# Side-chain swaps in a minibinder against a bacterial monooxygenase

Our target was a monooxygenase from Eubacteriales, possibly a single domain of the full protein. The site was a helix and the exposed edge of a neighboring β-strand.

Target sequence: MSVLLFMKMDLGVEKDNFDEVIENAFDESGVKRMLGLPTLQWKIWGTDPVKREGCGCYLFADRKAAEVYAAQAVSMLGSREGVTNVTAQIWTISEEQTRITKGPIDLPMISELQASV

We began with this 93-residue minibinder: SEAEDLLEVFIVAFEANKEAMKKNGNPGFIELSKDGSTLIITFPSKPLSKEEQIKYATKFFEKIKPSLSPEKQKEADEILEKSISFIKEQEDN

Here is the predicted structure of the unmutated complex.
């Protein structure tokens, strides 16, 4: 059953540090890591440069996979220079309401798309 | 079961937290919402005291233990004791 993972963090407390923190946090290796995440269906990446915050909204097909990833990721991100107040929350999806309002919860896992020969 | 999965998640989070503590000394913590439906994992900007770390770990185990078998409750107790011992061995801030 798919779950929603929402992660949020504070990015740099000084202005000249913010652009660097974003570049390091949203780099190519991070994107590749997402492509290899077990049961990930998609991820939306977000920032708020005024509040100096970053977020990620992930759809996972399996709750345990989301929980294991969140447990590892919060510590990994929180230990990076300029990244503080990292939180992760895992929500059960209200599937009927989500489908009615066109939330894209029926997409295949990224790994299923990569398995084509 | 869900409680056994959450016990495994605690172990994963605690091991990941050890690596973060080696680098910057600031531990994260894990908690369940009031109704137990939402898992919340936090790496705060302010370092937690040893007492706070122990309190969060103990609260998490108190929420999941009633749903475990007696053997798994014993395993959970041992894991919590090892976690508390590790926290107490850290240098105070």
């Amino acid at each position: 059953m798919s779950v929603l993972l929402f992660m949020k963090m504070d990015l740099g407390v000084e202005k000249d540090n913010f652009d660097e923190v974003i570049e390091n946090a949203f780099d190519e290796s991070g994107v590749k890591r997402m492509l290899g995440l077990p049961t990930l269906q998609w991820k939306i990446w977000g920032t708020d440069p005024v509040k100096r915050e970053g977020c990620g909204c992930y759809l996972f097909a399996d709750r345990k996979a989301a929980e294991v990833y969140a447990a590892q990721a919060v510590s990994m991100l929180g230990s990076r220079e300029g990244v503080t107040n990292v939180t992760a929350q895992i929500w059960t999806i209200s599937e009927e309401q989500t489908r009615i309002t066109k939330g894209p919860i029926d997409l295949p896992m990224i790994s299923e798309l990569q398995a084509s020969v | 079961s869900e409680a056994e999965d959450l016990l495994e998640v605690f172990i994963v989070a605690f091991e990941a937290n050890k690596e973060a503590m080696k680098k910057n000394g600031n531990p994260g913590f894990i908690e369940l919402s009031k109704d137990g439906s939402t898992l919340i994992i936090t790496f705060p900007s302010k370092p937690l005291s040893k007492e706070e770390q122990i309190k969060y770990a103990t609260k998490f185990f108190e929420k999941i233990k009633p749903s475990l078998s007696p053997e798994k409750q014993k395993e959970a107790d041992e894991i919590l004791e090892k976690s508390i011992s590790f926290i107490k061995e850290q240098e105070d801030n």

Every structure and every effect on binding here came from computation, with nothing measured.

The binder's first helix lay against the target helix around K64 to S75, while its second strand paired with the target strand around V86 to I90. We compared each mutant with the reference, meaning the best design so far, initially the starting one. All swaps were in the binder.

## T42P

T42P was predicted to be harmful. The threonine had rested against target T87, between two binder residues that hydrogen-bonded to the target's backbone. The mutant could not be placed reliably, perhaps because proline distorted that strand.

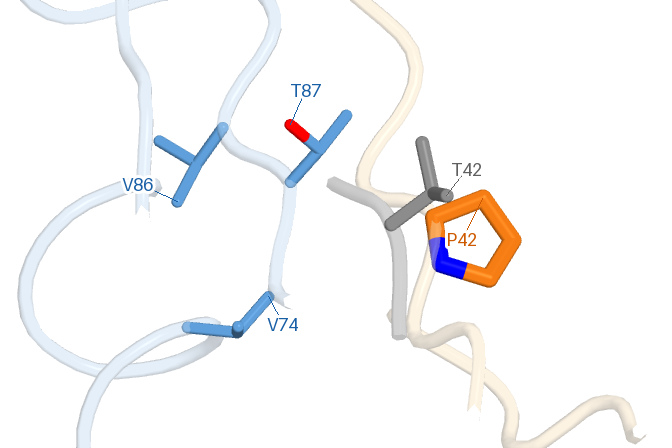
T42P near target V74, V86 and T87, with the old side chain gray, the new one orange and target residues blue. In every panel, a dashed line is a polar contact in that particular model; the discussion ignores those that don't recur across predictions.

## I41V

We next had I41V, which was expected to hurt. The isoleucine had done two jobs, touching target A70, A71 and V74 while its backbone paired with target A88. Valine left the binding mode uncertain, suggesting a close fit here that one missing carbon could disturb.

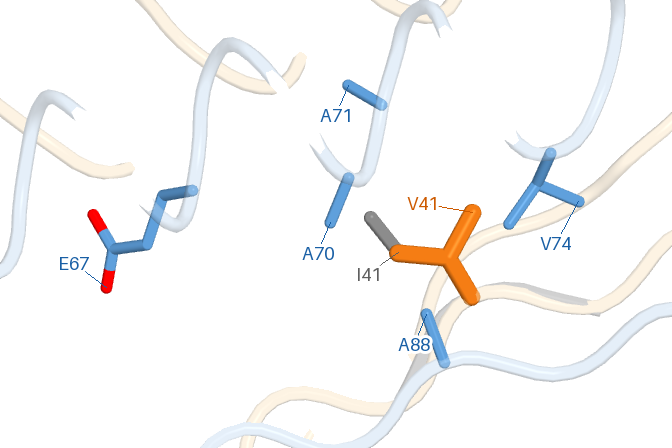
I41V with target A70, A71, V74 and A88.

## D5P

D5P was predicted to be very harmful. The aspartate had formed a salt bridge with target K64. Proline removes that charge and strains a helix, and either could explain why no dependable complex emerged.

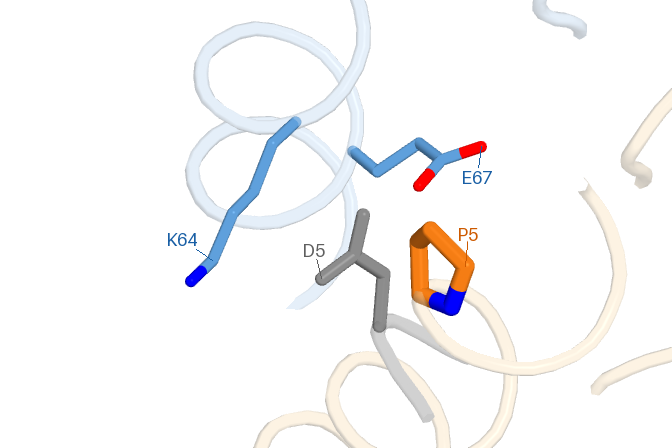
D5P beside target K64 and E67.

## V9E/A13S

Together, V9E/A13S were expected to hurt. Binder V9 had leaned on target E67, and binder A13 on target A71. The mutant's position was unresolved. Two small nonpolar contacts may have been upset, but we could not separate the swaps.

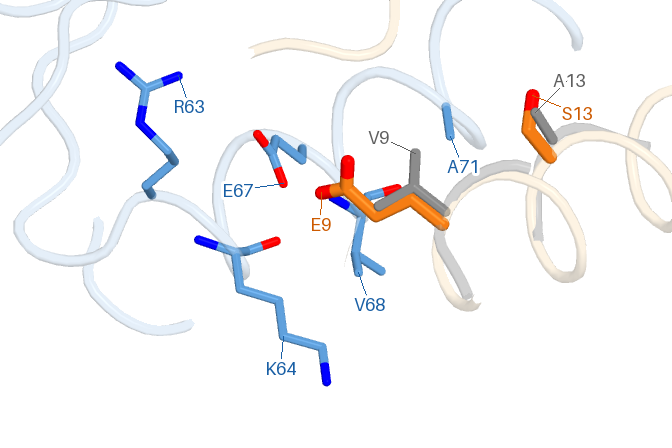
V9E/A13S laid onto the earlier pose, with target K64, E67, V68 and A71.

## A16I/S37T

For A16I/S37T, the prediction was severe harm. Binder A16 had only grazed target A71, Q72 and S75, as binder S37 had target R63 and I90. Light contact need not mean spare room, though without a trustworthy model, crowding remained a guess.

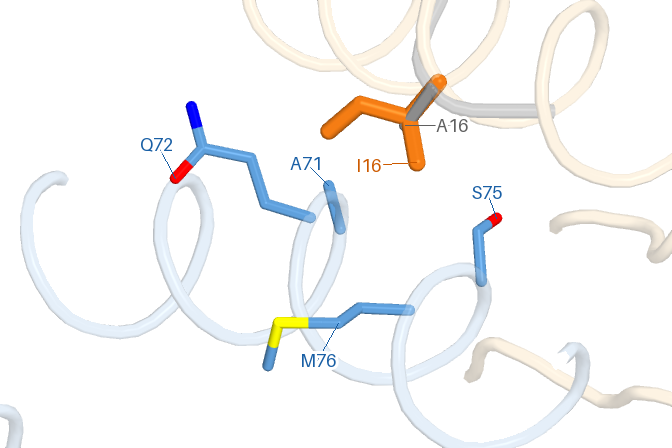
A16I laid onto the earlier pose, near target A71, Q72, S75 and M76.

## L39A

L39A was expected to hurt badly, and it gave no clear binding mode. The leucine had pressed against target E67 while its backbone bonded to target I90. Alanine can make the same backbone bond, so the leucine's bulk probably helped hold the strand in place.

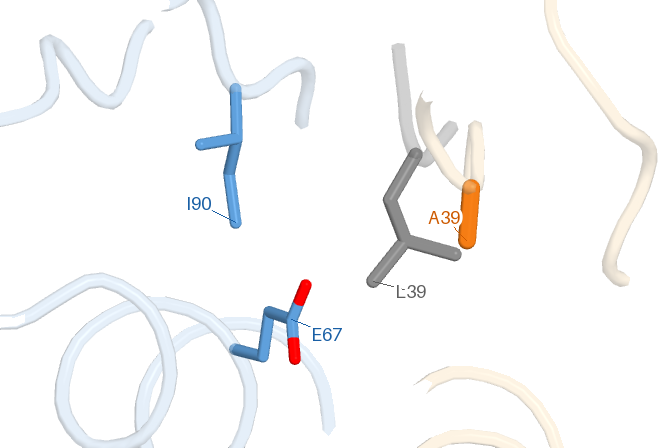
L39A with target E67 and I90.

## S37Y/I41L

The pair S37Y/I41L was predicted to be harmful, with the docking left in doubt. Tyrosine enlarged a loop residue that had only skimmed the target. Leucine kept the volume facing target A70, A71 and V74 but changed its branching. Recalling I41V, we might suspect that shape mattered, although the tyrosine could equally have been responsible.

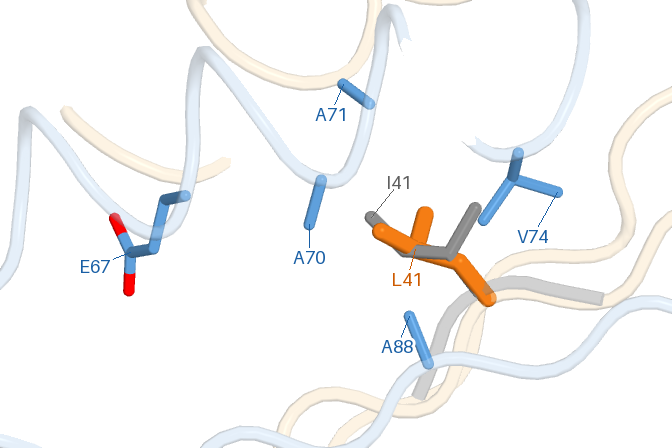
I41L with target A70, A71, V74 and A88.

## L6P/I41P

L6P/I41P was expected to hurt greatly. Binder L6 had just brushed target E67, whereas binder I41 had paired with target A88. Proline lacks the amide hydrogen that such pairing uses, and it also disrupts helices. Either swap might explain the lack of a credible complex.

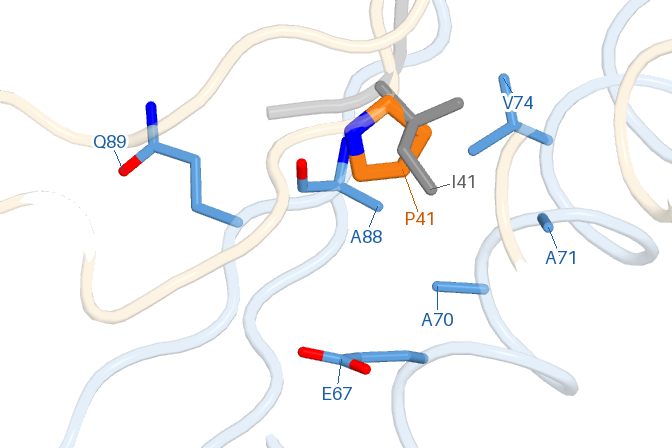
I41P laid onto the earlier pose, near target A71, V74, A88 and Q89.

## V9I/A20M

With V9I/A20M, we saw a very harmful predicted effect. Both enlarged the binder's helical face, where V9 had met target E67 and A20 had hardly reached target S75 and S79. Added bulk may have pushed the helices apart, but the model was too uncertain to show it.

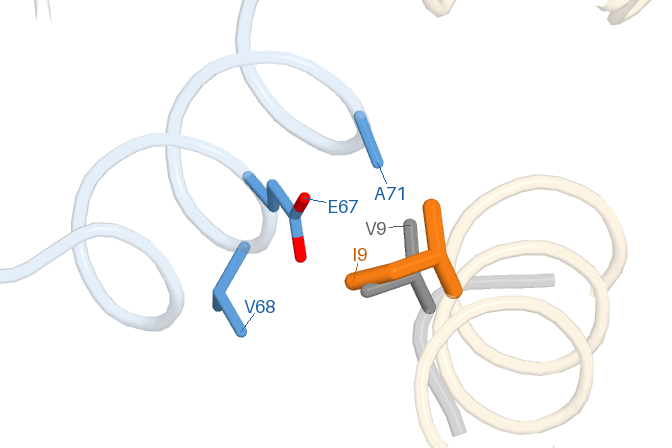
V9I near target E67, V68 and A71.

## A16N/I40L

A16N/I40L was expected to hurt, and its placement was unreliable. Binder I40 had lain against target Q89, and leucine is less inclined to form strands. Binder A16, close to the target helix, had again been enlarged, though never on its own, so the cause stayed open.

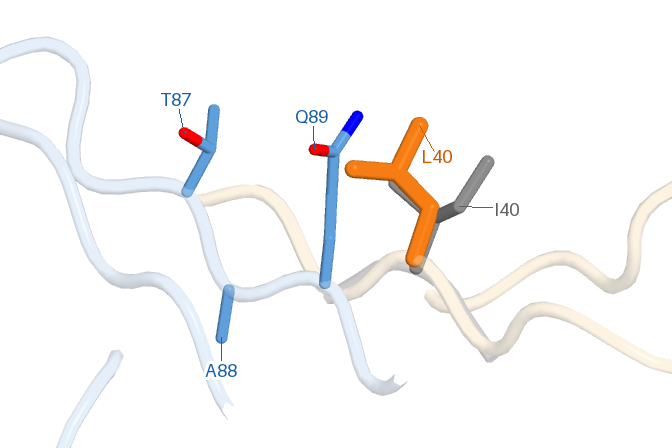
I40L beside target T87, A88 and Q89.

## L6V/T38L

The swaps L6V/T38L were predicted to be strongly harmful. Binder L6 had made only glancing contact with target E67, and binder T38 with target Q89, I90 and W91. No convincing arrangement emerged, and those faint contacts did not explain so large an effect. The starting design was still our reference.

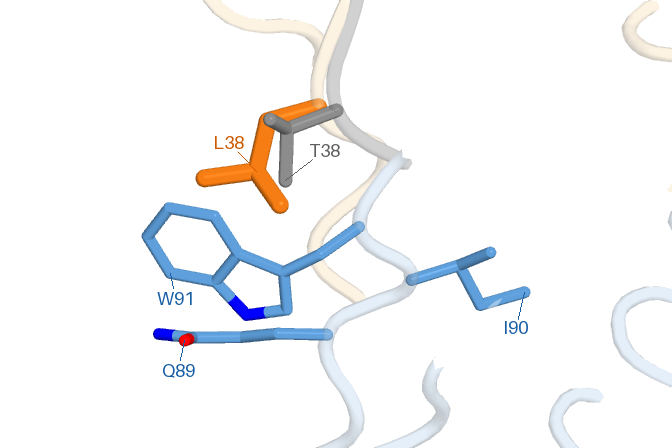
T38L near target Q89, I90 and W91.

## E2R/I30M

E2R/I30M was expected to help. The glutamate had made no lasting contact, but the arginine formed a salt bridge with target E67 and lay against target R63, despite their like charges. Binder residue 30 had no stable target contact before or after. Elsewhere, binder A16 gained a backbone hydrogen bond to target S75, and binder A13 lost touch with target A71.

The new bridge was a plausible explanation, but neither swap was tested alone. We carried both forward as the reference.

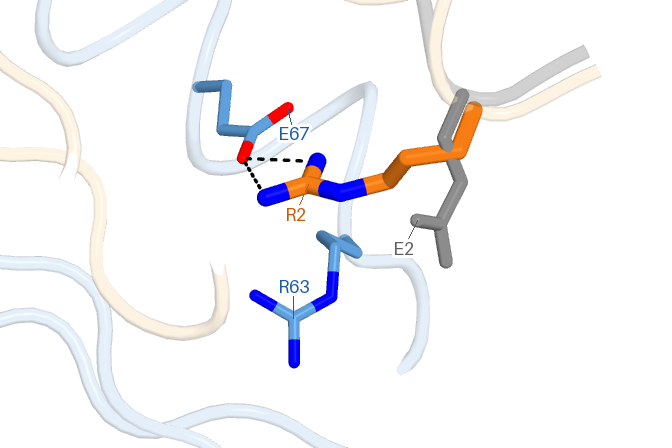
E2R with target R63 and E67.

## F61L

F61L was predicted to be harmless, with no real gain either. This position in the binder's second helix made no persistent contact with the target as phenylalanine or leucine, which fitted the neutral result. The reference kept phenylalanine.

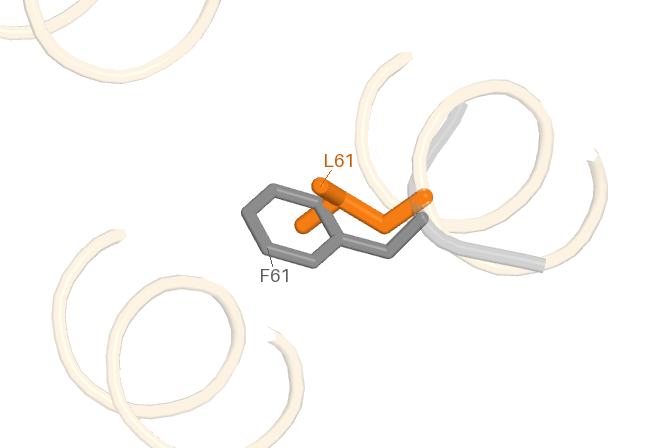
F61L, with no target residue close enough to draw.

## S37E

S37E was expected neither to help nor to hurt. In this reference, the serine's backbone hydrogen-bonded to target R63. Glutamate kept that bond and added a salt bridge to the same arginine, while binder S45 lost its packing against target T84. So an extra charge pair did not guarantee a gain, perhaps because water competes well for exposed charges. The swap was not kept.

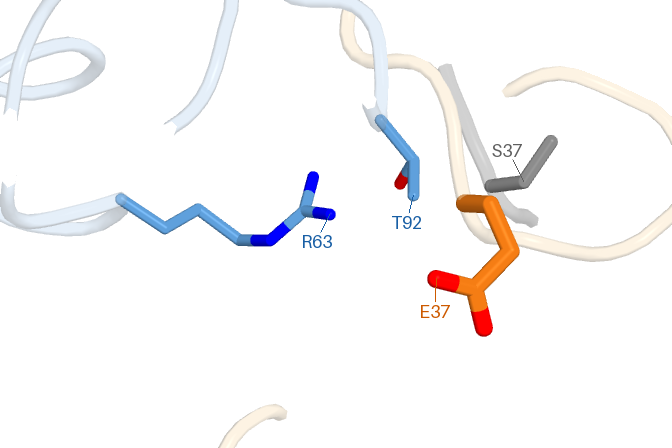
S37E near target R63 and T92.

## E8D/S45A

For E8D/S45A, the predicted effect was helpful. The shorter aspartate preserved the glutamate's packing and salt bridge with target K64. Alanine gave up the serine's side-chain hydrogen bond to target N85, but kept the backbone bond and the contact with target T84.

The hydroxyl thus seemed dispensable, yet these contacts did not explain the gain or show which swap supplied it. Both joined the reference.

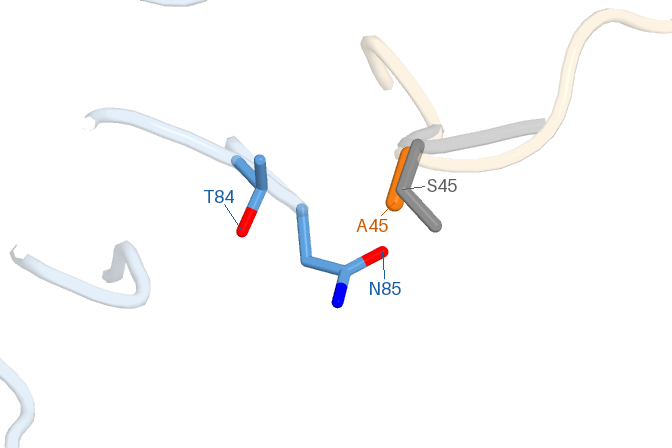
S45A beside target T84 and N85.

## P27V

P27V was expected to help, although neither residue at this loop position made steady contact with the target. The changes came elsewhere. Binder V12 now touched target A71, and binder N24 reached target S79. Meanwhile, binder A16 lost its bond to target S75, and binder A45 its packing on target T84. Releasing the proline's constraint may have let the binder settle differently, and this mutant became the reference.

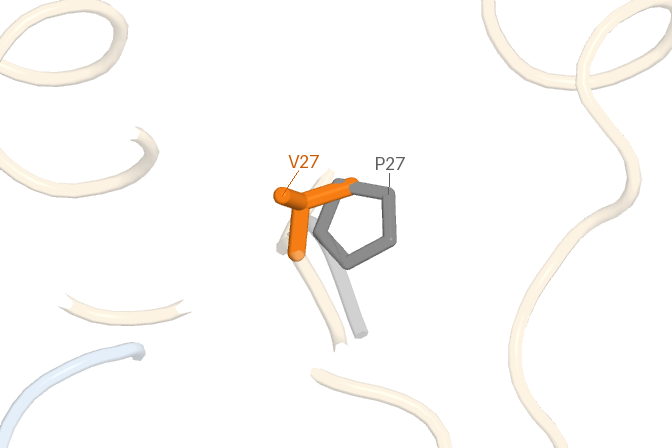
P27V, with no target residue near enough to show.

## The binder on its target

The best design overall carried E2R/E8D/P27V/I30M/S45A. It was predicted to be far better than the start, with a confidently modelled interface.

Its sequence was: SRAEDLLDVFIVAFEANKEAMKKNGNVGFMELSKDGSTLIITFPAKPLSKEEQIKYATKFFEKIKPSLSPEKQKEADEILEKSISFIKEQEDN

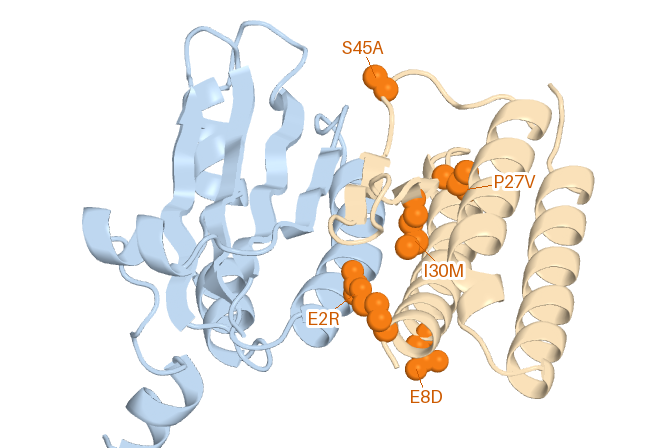
The whole final complex, with the target pale blue, the binder pale orange and side chains that differ from the start as orange spheres.

## What this target wants

So what did the predictions favor? At the center was an intact strand, with binder L39, I41 and F43 pairing through their backbones with target I90, A88 and V86. Their sizable hydrophobic side chains covered the target helix from E67 to G78, and shrinking L39 or I41 was expected to hurt. Between them, the β-branched I40 and T42 met target Q89 and T87.

Along the binder's helix, the favored design placed acidic D5 and D8 against target K64, and basic R2 against target E67. Its compact V9 touched target E67, and its V12 met target V68, A71 and Q72. In the loops, binder S37 and A45 bonded through their backbones to target R63 and N85, and valine was preferred to proline at binder position 27.

The predictions argued against prolines in the contacting helix or strand. More tentatively, since those swaps came in pairs, they also argued against added bulk at binder positions 9, 16 and 20.